The binder covers a surface where a beta strand of the target lies beside a long helix, offering backbone hydrogen bonds alongside nonpolar and charged side chains. The target is a von Hippel-Lindau disease tumour suppressor beta domain-containing protein from Lampyrinae, possibly just one domain of it, and the binder is an 81-residue minibinder.

Target sequence: MDDGERSADDQGNLVRSVDSHHPSYIRVTNLCPEAVDLIWIDYQGRHVKYTKLSNRAFVDVNTFETHPWIAVHSDKKDKVLMNNKFIYMPTRSRPVPNLPADAPLQFLRVSVSITLPVYSLRYRALLEIRSYLTTVSDVDTLDLPAELRNALKVTILDRISLTQNLLQRI

Starting binder: MEPYLVRIIQPTNPEDTDFDDPNIQYTGLYIELDSEEALEKLRALAEEGKPLKDPDAEDDEDVEVPKVRVETAEEIRARVR

The predicted pose of the binder on its target:
């Protein structure tokens, strides 16, 4: 086996995909200023490049609960965060609640944001602020640097878009 | 003035044409535009669906206009609640 990179958890165990029992539907958005490589960790713990994401690009991924994902700068190879974690572990998708009895089963898609590590404390604060905002224009009332305001606007638009796709009841 | 934020979104599989199907996988990009004129030009290209070709160019490559949806923040909000 070549010397492909591997990851370990806090206990020193190999990080790897385990099974395909529970689907997880995610949307991965790159909020880093530079391009990143989105990487799947396979069943042997190998790092498999899935795609490259430019600044503010996103891709929908259909994955599984036990499948780890990471992201790195495309050029520098430095690790970046996915939803504030260096190793993102998807959770099984939840069905949309309260669908009519004759409606097809639909599942929630979860937003996953790729951010810089220096960004992580500010990003966590922005997520808390986002919970009180309903519109993109509310962001313009905040005294934040433009870079942070645009990142916050993107996260709000992703939330609205995913909610819209799932609120087709009634 | 702050940039006018829009989203370009398209199915990952270009043969998927029903943008309202919740099971379709999408890819996309958030773009800052500096004028409503730029937005209107982008929408016109998206609605036209025609490939962008230079009719006088040497035929080294044809430019295809991908099937995309252009959405503003206001349009996304209007679809929710």
């Amino acid at each position: 086996m070549d010397d492909g990179e591997r990851s370990a958890d806090d206990q020193g165990n190999l990080v790897r995909s385990v099974d395909s029992h529970h689907p997880s539907y995610i949307r991965v958005t790159n909020l880093c200023p530079e391009a990143v490589d989105l990487i799947w960790i396979d069943y042997q713990g190998r790092h498999v490049k899935y795609t490259k994401l430019s600044n503010r690009a996103f891709v929908d991924v259909n994955t599984f609960e036990t499948h780890p994902w990471i992201a790195v700068h495309s050029d520098k190879k430095d690790k970046v965060l996915m939803n504030n974690k260096f190793i993102y572990m998807p959770t099984r998708s939840r069905p949309v609640p309260n669908l009519p009895a004759d409606a097809p089963l639909q599942f929630l898609r979860v937003s996953v944001s790729i951010t810089l590590p220096v960004y992580s404390l500010r990003y966590r604060a922005l997520l808390e602020i986002r919970s009180y905002l309903t519109t993109v224009s509310d962001v313009d009332t905040l005294d934040l640097p433009a870079e942070l305001r645009n990142a916050l606007k993107v996260t709000i638009l992703d939330r609205i878009s995913l909610t819209q796709n799932l609120l087709q009841r009634i | 003035m702050e940039p006018y934020l829009v989203r370009i979104i398209q199915p990952t599989n270009p043969e998927d044409t029903d943008f309202d199907d919740p099971n379709i996988q999408y890819t996309g990009l958030y773009i800052e535009l500096d004028s409503e004129e730029a937005l209107e030009k982008l929408r016109a290209l998206a609605e036209e669906g025609k490939p962008l070709k230079d009719p006088d160019a040497e035929d080294d490559e044809d430019v295809e206009v991908p099937k995309v949806r252009v959405e503003t923040a206001e349009e996304i909000r209007a679809r929710v609640r």

All structures and binding outcomes here are computed predictions, and none has been measured.

At the start, the binder's second strand pairs with the target strand: Tyr26, Gly28 and Tyr30 make backbone hydrogen bonds with target Asp60, Phe58 and Arg56, respectively. The binder's first strand lies over target Phe58 and the long helix, and its second helix also rests on that helix.

Each mutant is compared with the reference, meaning the best design so far. Residues belong to the binder unless marked as the target's.

## Mutant 1: Gln25Asp

Is the Gln25Asp mutant likely to gain or lose affinity for the target?

Prediction: Likely to lose a great deal of affinity.

Gln25, in the loop before the second strand, hydrogen bonds to the backbone of target Asp60 and rests against target Asp60 and Asn62. With aspartate, no reliable bound arrangement emerges. The shorter side chain may fail to reach the backbone, and its negative charge may repel target Asp60.

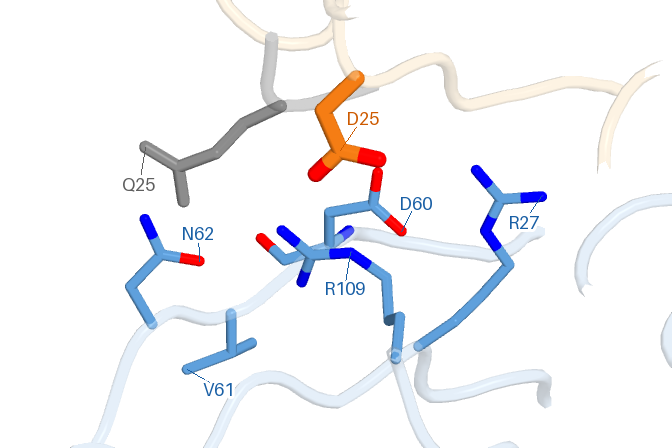
Gln25Asp laid onto the reference pose, with the old side chain gray, the new one orange and target residues, including Asp60 and Asn62, blue. In every panel, a dashed line is a polar contact in that particular model; the description keeps to bonds found in a majority of the models.

## Mutant 2: Arg7Asn and Ile9Met

Do Arg7Asn and Ile9Met together sacrifice binding strength?

Prediction: Yes, modelled strength is sacrificed.

Both original side chains reach from the first strand to target Phe58. Arg7 also hydrogen bonds to target Ser161, despite lying near the positive target Arg27. The mutant's placement is uncertain. Any relief from charge repulsion may be outweighed by poorer packing, but the two substitutions cannot be judged separately.

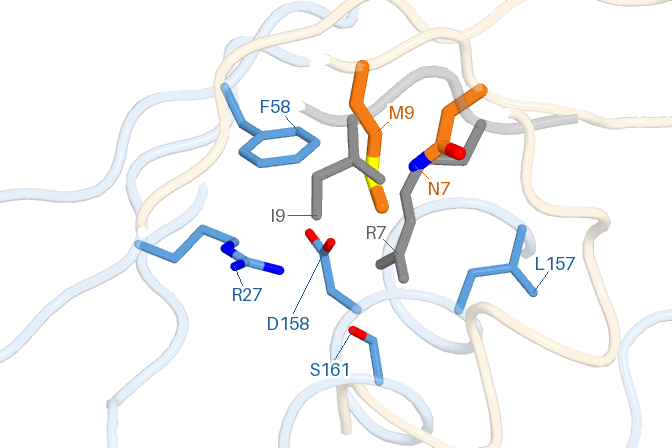
Arg7Asn and Ile9Met laid onto the reference pose, near target Arg27, Phe58 and Ser161.

## Mutant 3: Leu5Tyr and Ile24Ser

Does the binder bind the target better with Leu5Tyr and Ile24Ser?

Prediction: No, it is expected to bind far worse.

Leu5, on the first strand, nestles against target Lys153 and Leu157, while the loop residue Ile24 only grazes target Asp60. The mutant finds no convincing fit. Tyrosine may crowd the target helix, or serine may loosen the binder's loop, and neither is tested alone.

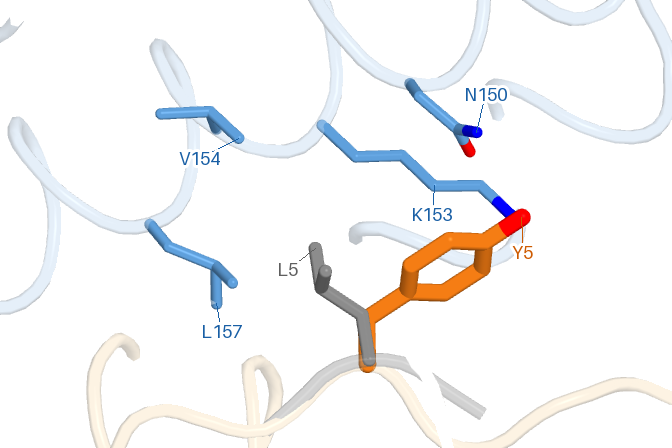
Leu5Tyr laid onto the reference pose, near target Lys153 and Leu157.

## Mutant 4: Ile9Val

Does Ile9Val hurt binding?

Prediction: Yes, it badly hurts computed binding.

Ile9 leans on target Phe58 from the first strand. Valine keeps the branched, nonpolar character and is just one carbon smaller, yet the binder can no longer be placed with confidence. Isoleucine's particular reach and shape may matter against this ring.

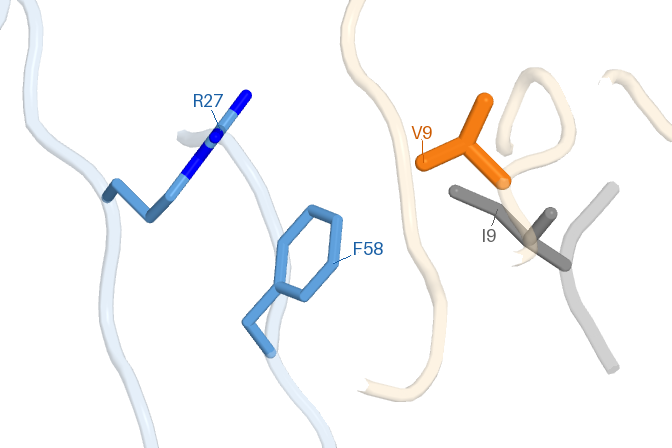
Ile9Val beside target Arg27 and Phe58.

## Mutant 5: Leu29Asp

What's the likely effect of Leu29Asp?

Prediction: Likely a large loss in binding.

Leu29, on the second strand, lies against target Arg56 and Ala57. Aspartate might seem a good partner for that arginine, but no dependable complex results. It has little nonpolar surface and generally suits strands poorly, so it may weaken both packing and pairing.

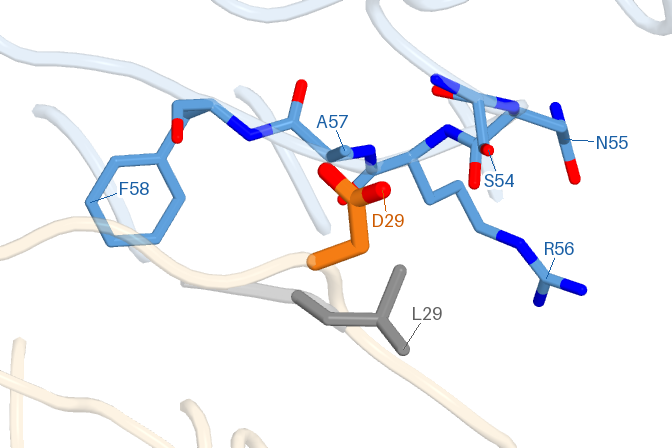
Leu29Asp laid onto the reference pose, near target Arg56 and Ala57.

## Mutant 6: Tyr30Met

Is Tyr30Met likely to raise or lower affinity?

Prediction: Likely to lower it sharply.

Besides pairing through its backbone, Tyr30 fits among target Arg56, Phe58, Val154, Leu157 and Asp158, and hydrogen bonds to the last of these. Methionine leaves the binding mode unresolved. Lacking both ring and hydroxyl, it probably cannot bridge the target's strand and helix as tyrosine does.

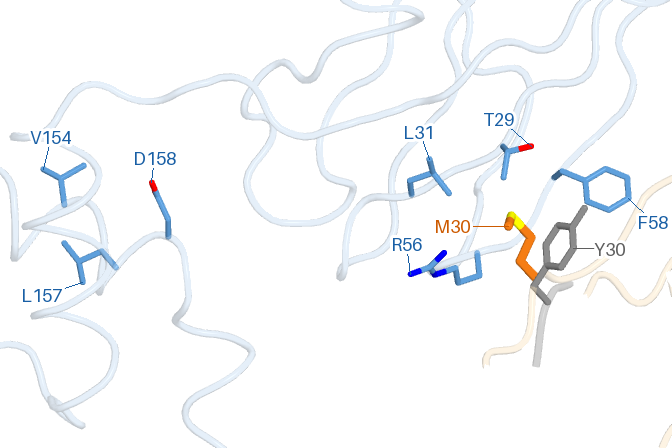
Tyr30Met among target Arg56, Phe58, Val154, Leu157 and Asp158.

## Mutant 7: Arg77Ala

Does Arg77Ala sacrifice binding strength?

Prediction: No, modelled strength improves.

Arg77, in the second helix, touches target Thr135. Alanine gives up that contact, and the backbones of Ala77 and Ile76 now hydrogen bond to target Gln164. A small, helix-friendly side chain may let this helix end settle against the target. This mutant replaces the starting design as the reference.

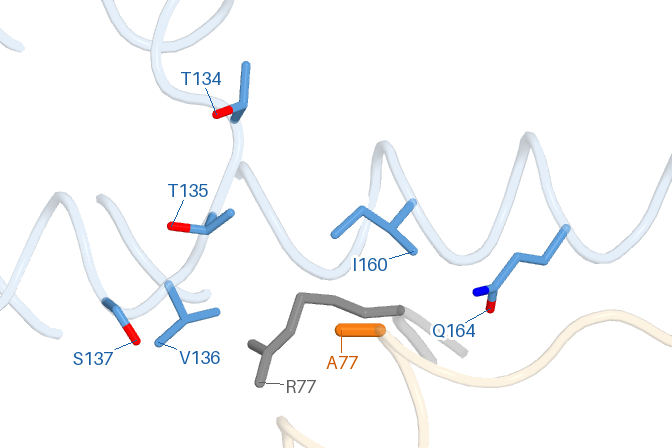
Arg77Ala with target Thr135, Ile160 and Gln164.

## Mutant 8: Leu42Phe

Does the binder bind better with Leu42Phe?

Prediction: No, predicted binding is far worse.

Leu42, in the first helix, has no lasting contact with the target, yet the mutant lacks a trustworthy pose. Interface contacts do not explain this. The larger ring may disturb the binder's own fold.

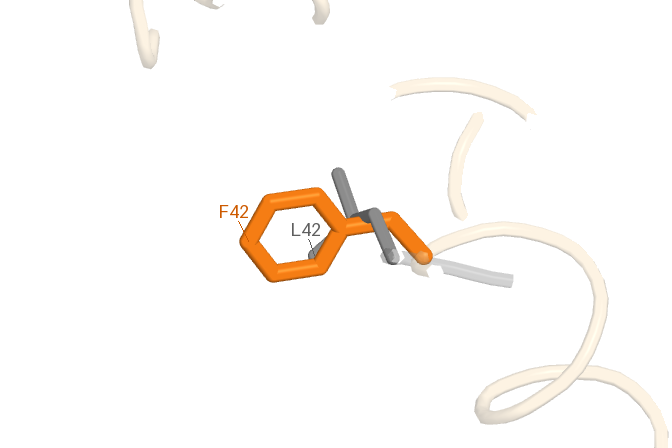
Leu42Phe laid onto the reference pose, with no target residue close enough to draw.

## Mutant 9: Thr12Ser

Does Thr12Ser hurt binding?

Prediction: Yes, modelled binding suffers greatly.

Neither residue at this loop position touches the target consistently. Even so, the binder shifts, losing the hydrogen bonds from Thr27 to the backbone of target Phe58 and from the Ile76 backbone to target Gln164. Threonine's methyl group may support the interface indirectly by shaping the loop.

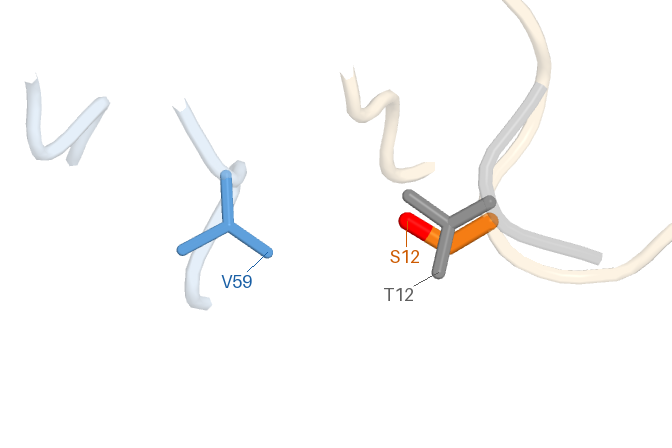
Thr12Ser with target Val59.

## Mutant 10: Asp56Trp

What's the likely effect of Asp56Trp?

Prediction: Likely a loss in binding.

The binder's Asp56 sits in a loop and just brushes target Lys52. Tryptophan, for all its size, finds no stable contact. The substitution may remove a weak electrostatic attraction while leaving a large ring without a partner.

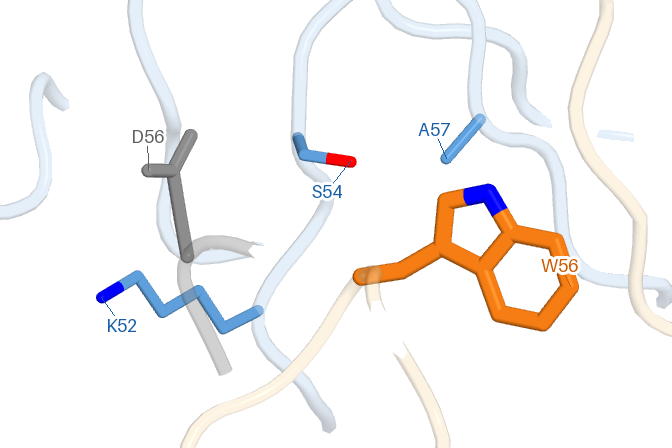
Asp56Trp near target Lys52, Ser54 and Ala57, with the reference laid onto the new pose.

## Mutant 11: Gly28Leu

Is the Gly28Leu mutant likely to gain or lose affinity?

Prediction: Likely to lose affinity, by a wide margin.

Gly28, midway along the second strand, pairs with the backbone of target Phe58. With leucine, the binder has no well-defined seat. Glycine's lack of a side chain probably allows a close approach that leucine obstructs.

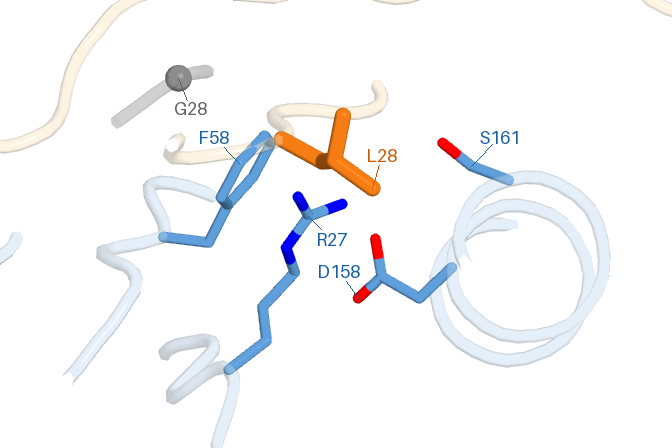
Gly28Leu laid onto the reference pose, near target Arg27 and Phe58.

## Mutant 12: Gln25Val

Does Gln25Val sacrifice binding strength?

Prediction: Yes, computed strength falls.

Valine still touches target Asp60 but loses glutamine's hydrogen bond to that backbone and its contact with target Asn62. Elsewhere, Leu29 gains contact with target Arg56, while Pro22 leaves target Arg169 and Ile76 loses its bond to target Gln164. Together with the aspartate result, this suggests that the position suits a long, neutral, polar side chain.

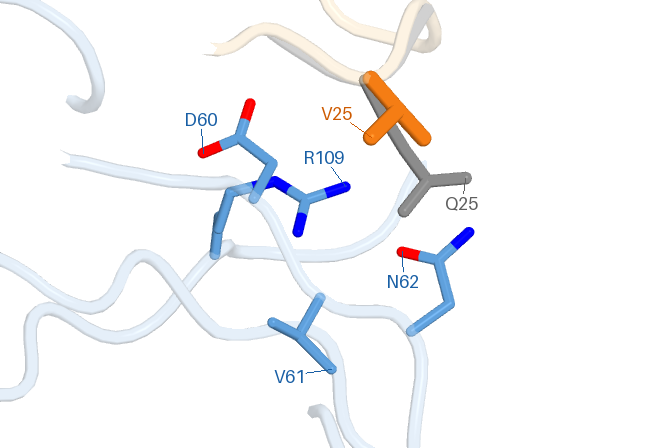
Gln25Val beside target Asp60 and Asn62.

## Mutant 13: Pro22Asn

Does the binder bind better with Pro22Asn?

Prediction: No, it is expected to bind much worse.

In the reference, Pro22 rests on target Arg169 from the loop leading toward the second strand. The mutant cannot be positioned reliably. Proline restricts the backbone, so asparagine may cost both a contact and a useful loop shape.

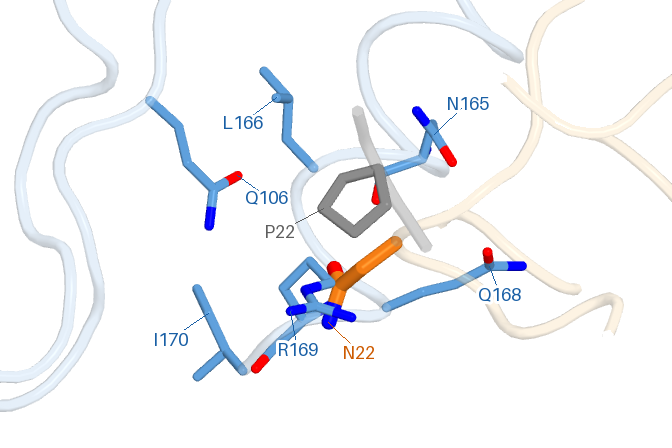
Pro22Asn laid onto the reference pose, near target Gln106, Asn165 and Arg169.

## Mutant 14: Leu29Lys

Does Leu29Lys hurt binding?

Prediction: No, it is expected to help.

Lysine keeps leucine's contact with target Ala57 and adds a hydrogen bond to target Ser54, while Leu5 gains contact with target Asn150. Lysine's long carbon chain can plausibly pack as its amine reaches the target loop, a combination the short aspartate cannot offer. Lys29 joins Ala77 in the reference.

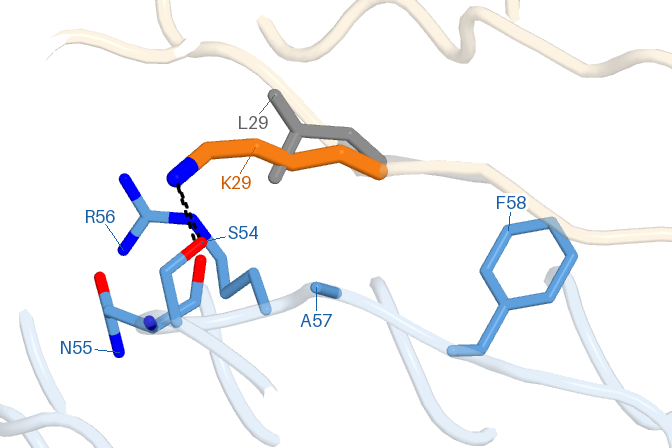
Leu29Lys beside target Ser54, Arg56 and Ala57.

## Mutant 15: Ile76Arg

What's the likely effect of Ile76Arg?

Prediction: Likely a severe loss in binding.

Ile76, in the second helix, sits against target Leu157, whereas arginine holds no persistent contact. The binder shifts, gaining a salt bridge from Glu32 to target Arg56 but losing a hydrogen bond from the Tyr30 backbone to that residue. A long, charged side chain is probably a poor match for this nonpolar patch.

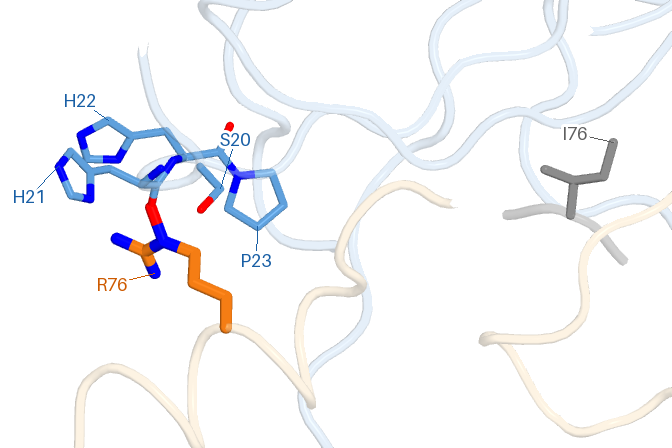
Ile76Arg near target Ser20, His21, His22 and Pro23, with the reference laid onto the new pose.

## Mutant 16: Arg79Leu

Is Arg79Leu likely to raise or lower affinity?

Prediction: Likely neither; modelled affinity stays about the same.

Arg79, in the binder's tail, lies against target Gln164. Leucine instead meets target Gln168, a helical turn farther along. One contact appears to stand in for the other, suggesting that the charge matters little. The reference keeps Arg79.

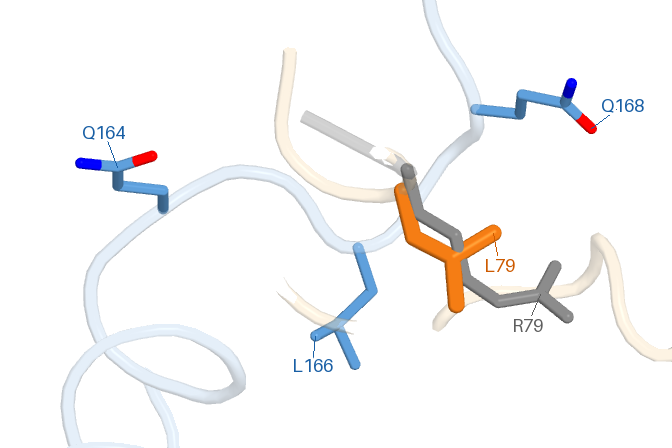
Arg79Leu beside target Gln164 and Gln168.

## Mutant 17: Gly28Trp

Does Gly28Trp sacrifice binding strength?

Prediction: Yes, much predicted strength is lost.

The binder adopts a different pose, with residue 28 pairing with the backbone of target Arg56 in place of target Phe58. Tryptophan touches target Thr29, Arg56, Phe58 and Ser161 and hydrogen bonds to target Asp158. As with leucine, its bulk probably cannot fit the original strand pairing, and the new contacts apparently do not compensate.

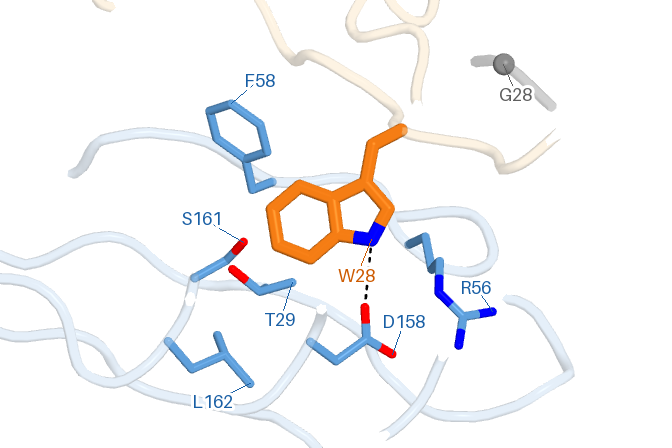
Gly28Trp among target Arg56, Phe58 and Asp158, with the reference laid onto the new pose.

## Mutant 18: Glu61Asp and Val65Gly

Does the binder bind better with Glu61Asp and Val65Gly?

Prediction: Yes, computed binding is better.

Neither original loop residue contacts the target consistently. Asp61 now hydrogen bonds to target Ser54, while Gly65 still has no regular partner. The shorter acid may be better placed, and glycine may let the loop adjust, but neither substitution can be credited alone. Both are kept.

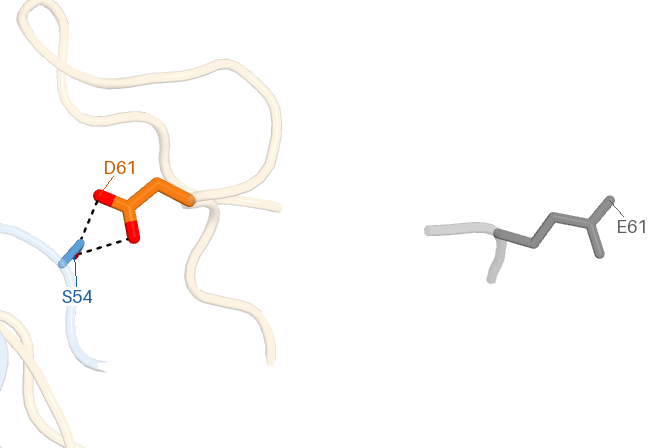
Glu61Asp beside target Ser54, with the previous reference laid onto the new pose.

## The resulting design

The best design overall carries Leu29Lys, Glu61Asp, Val65Gly and Arg77Ala, and is predicted to bind far better than the starting binder, with a confidently modelled interface.

Final binder: MEPYLVRIIQPTNPEDTDFDDPNIQYTGKYIELDSEEALEKLRALAEEGKPLKDPDAEDDDDVEGPKVRVETAEEIAARVR

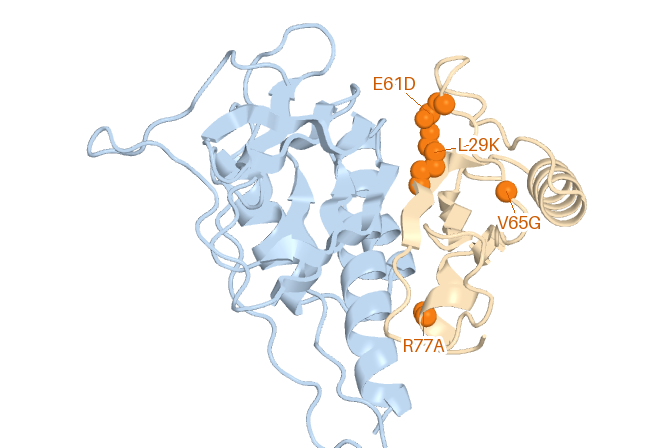
The whole final complex, with the target pale blue, the binder pale orange and the side chains that differ from the start as orange spheres.

What, then, does this target want from a binder? The predictions favor a strand paired through positions 26, 28 and 30, with glycine at 28 and tyrosine at 30 to span the target's strand and helix. Around it, they favor closely fitting nonpolar side chains: Ile9 on target Phe58, Ile76 on target Leu157 and, less certainly, Leu5 against the target helix.

At the edges, they favor polar groups of suitable reach: Gln25 for the backbone of target Asp60, and Lys29 for target Ser54. Asp61, tested only with Gly65, reaches the same serine, and the binder's neighbouring Asp60 forms a salt bridge with target Lys52. Alanine is preferred to arginine at 77, although its bond to target Gln164 does not persist in the final complex, while position 79 accepts arginine or leucine.

The predictions disfavor bulk at 28, aspartate at 25 or 29, tryptophan at 56 and arginine at 76. They also argue for keeping Thr12, Pro22 and Leu42, which touch the target little or not at all but may hold the binder in shape.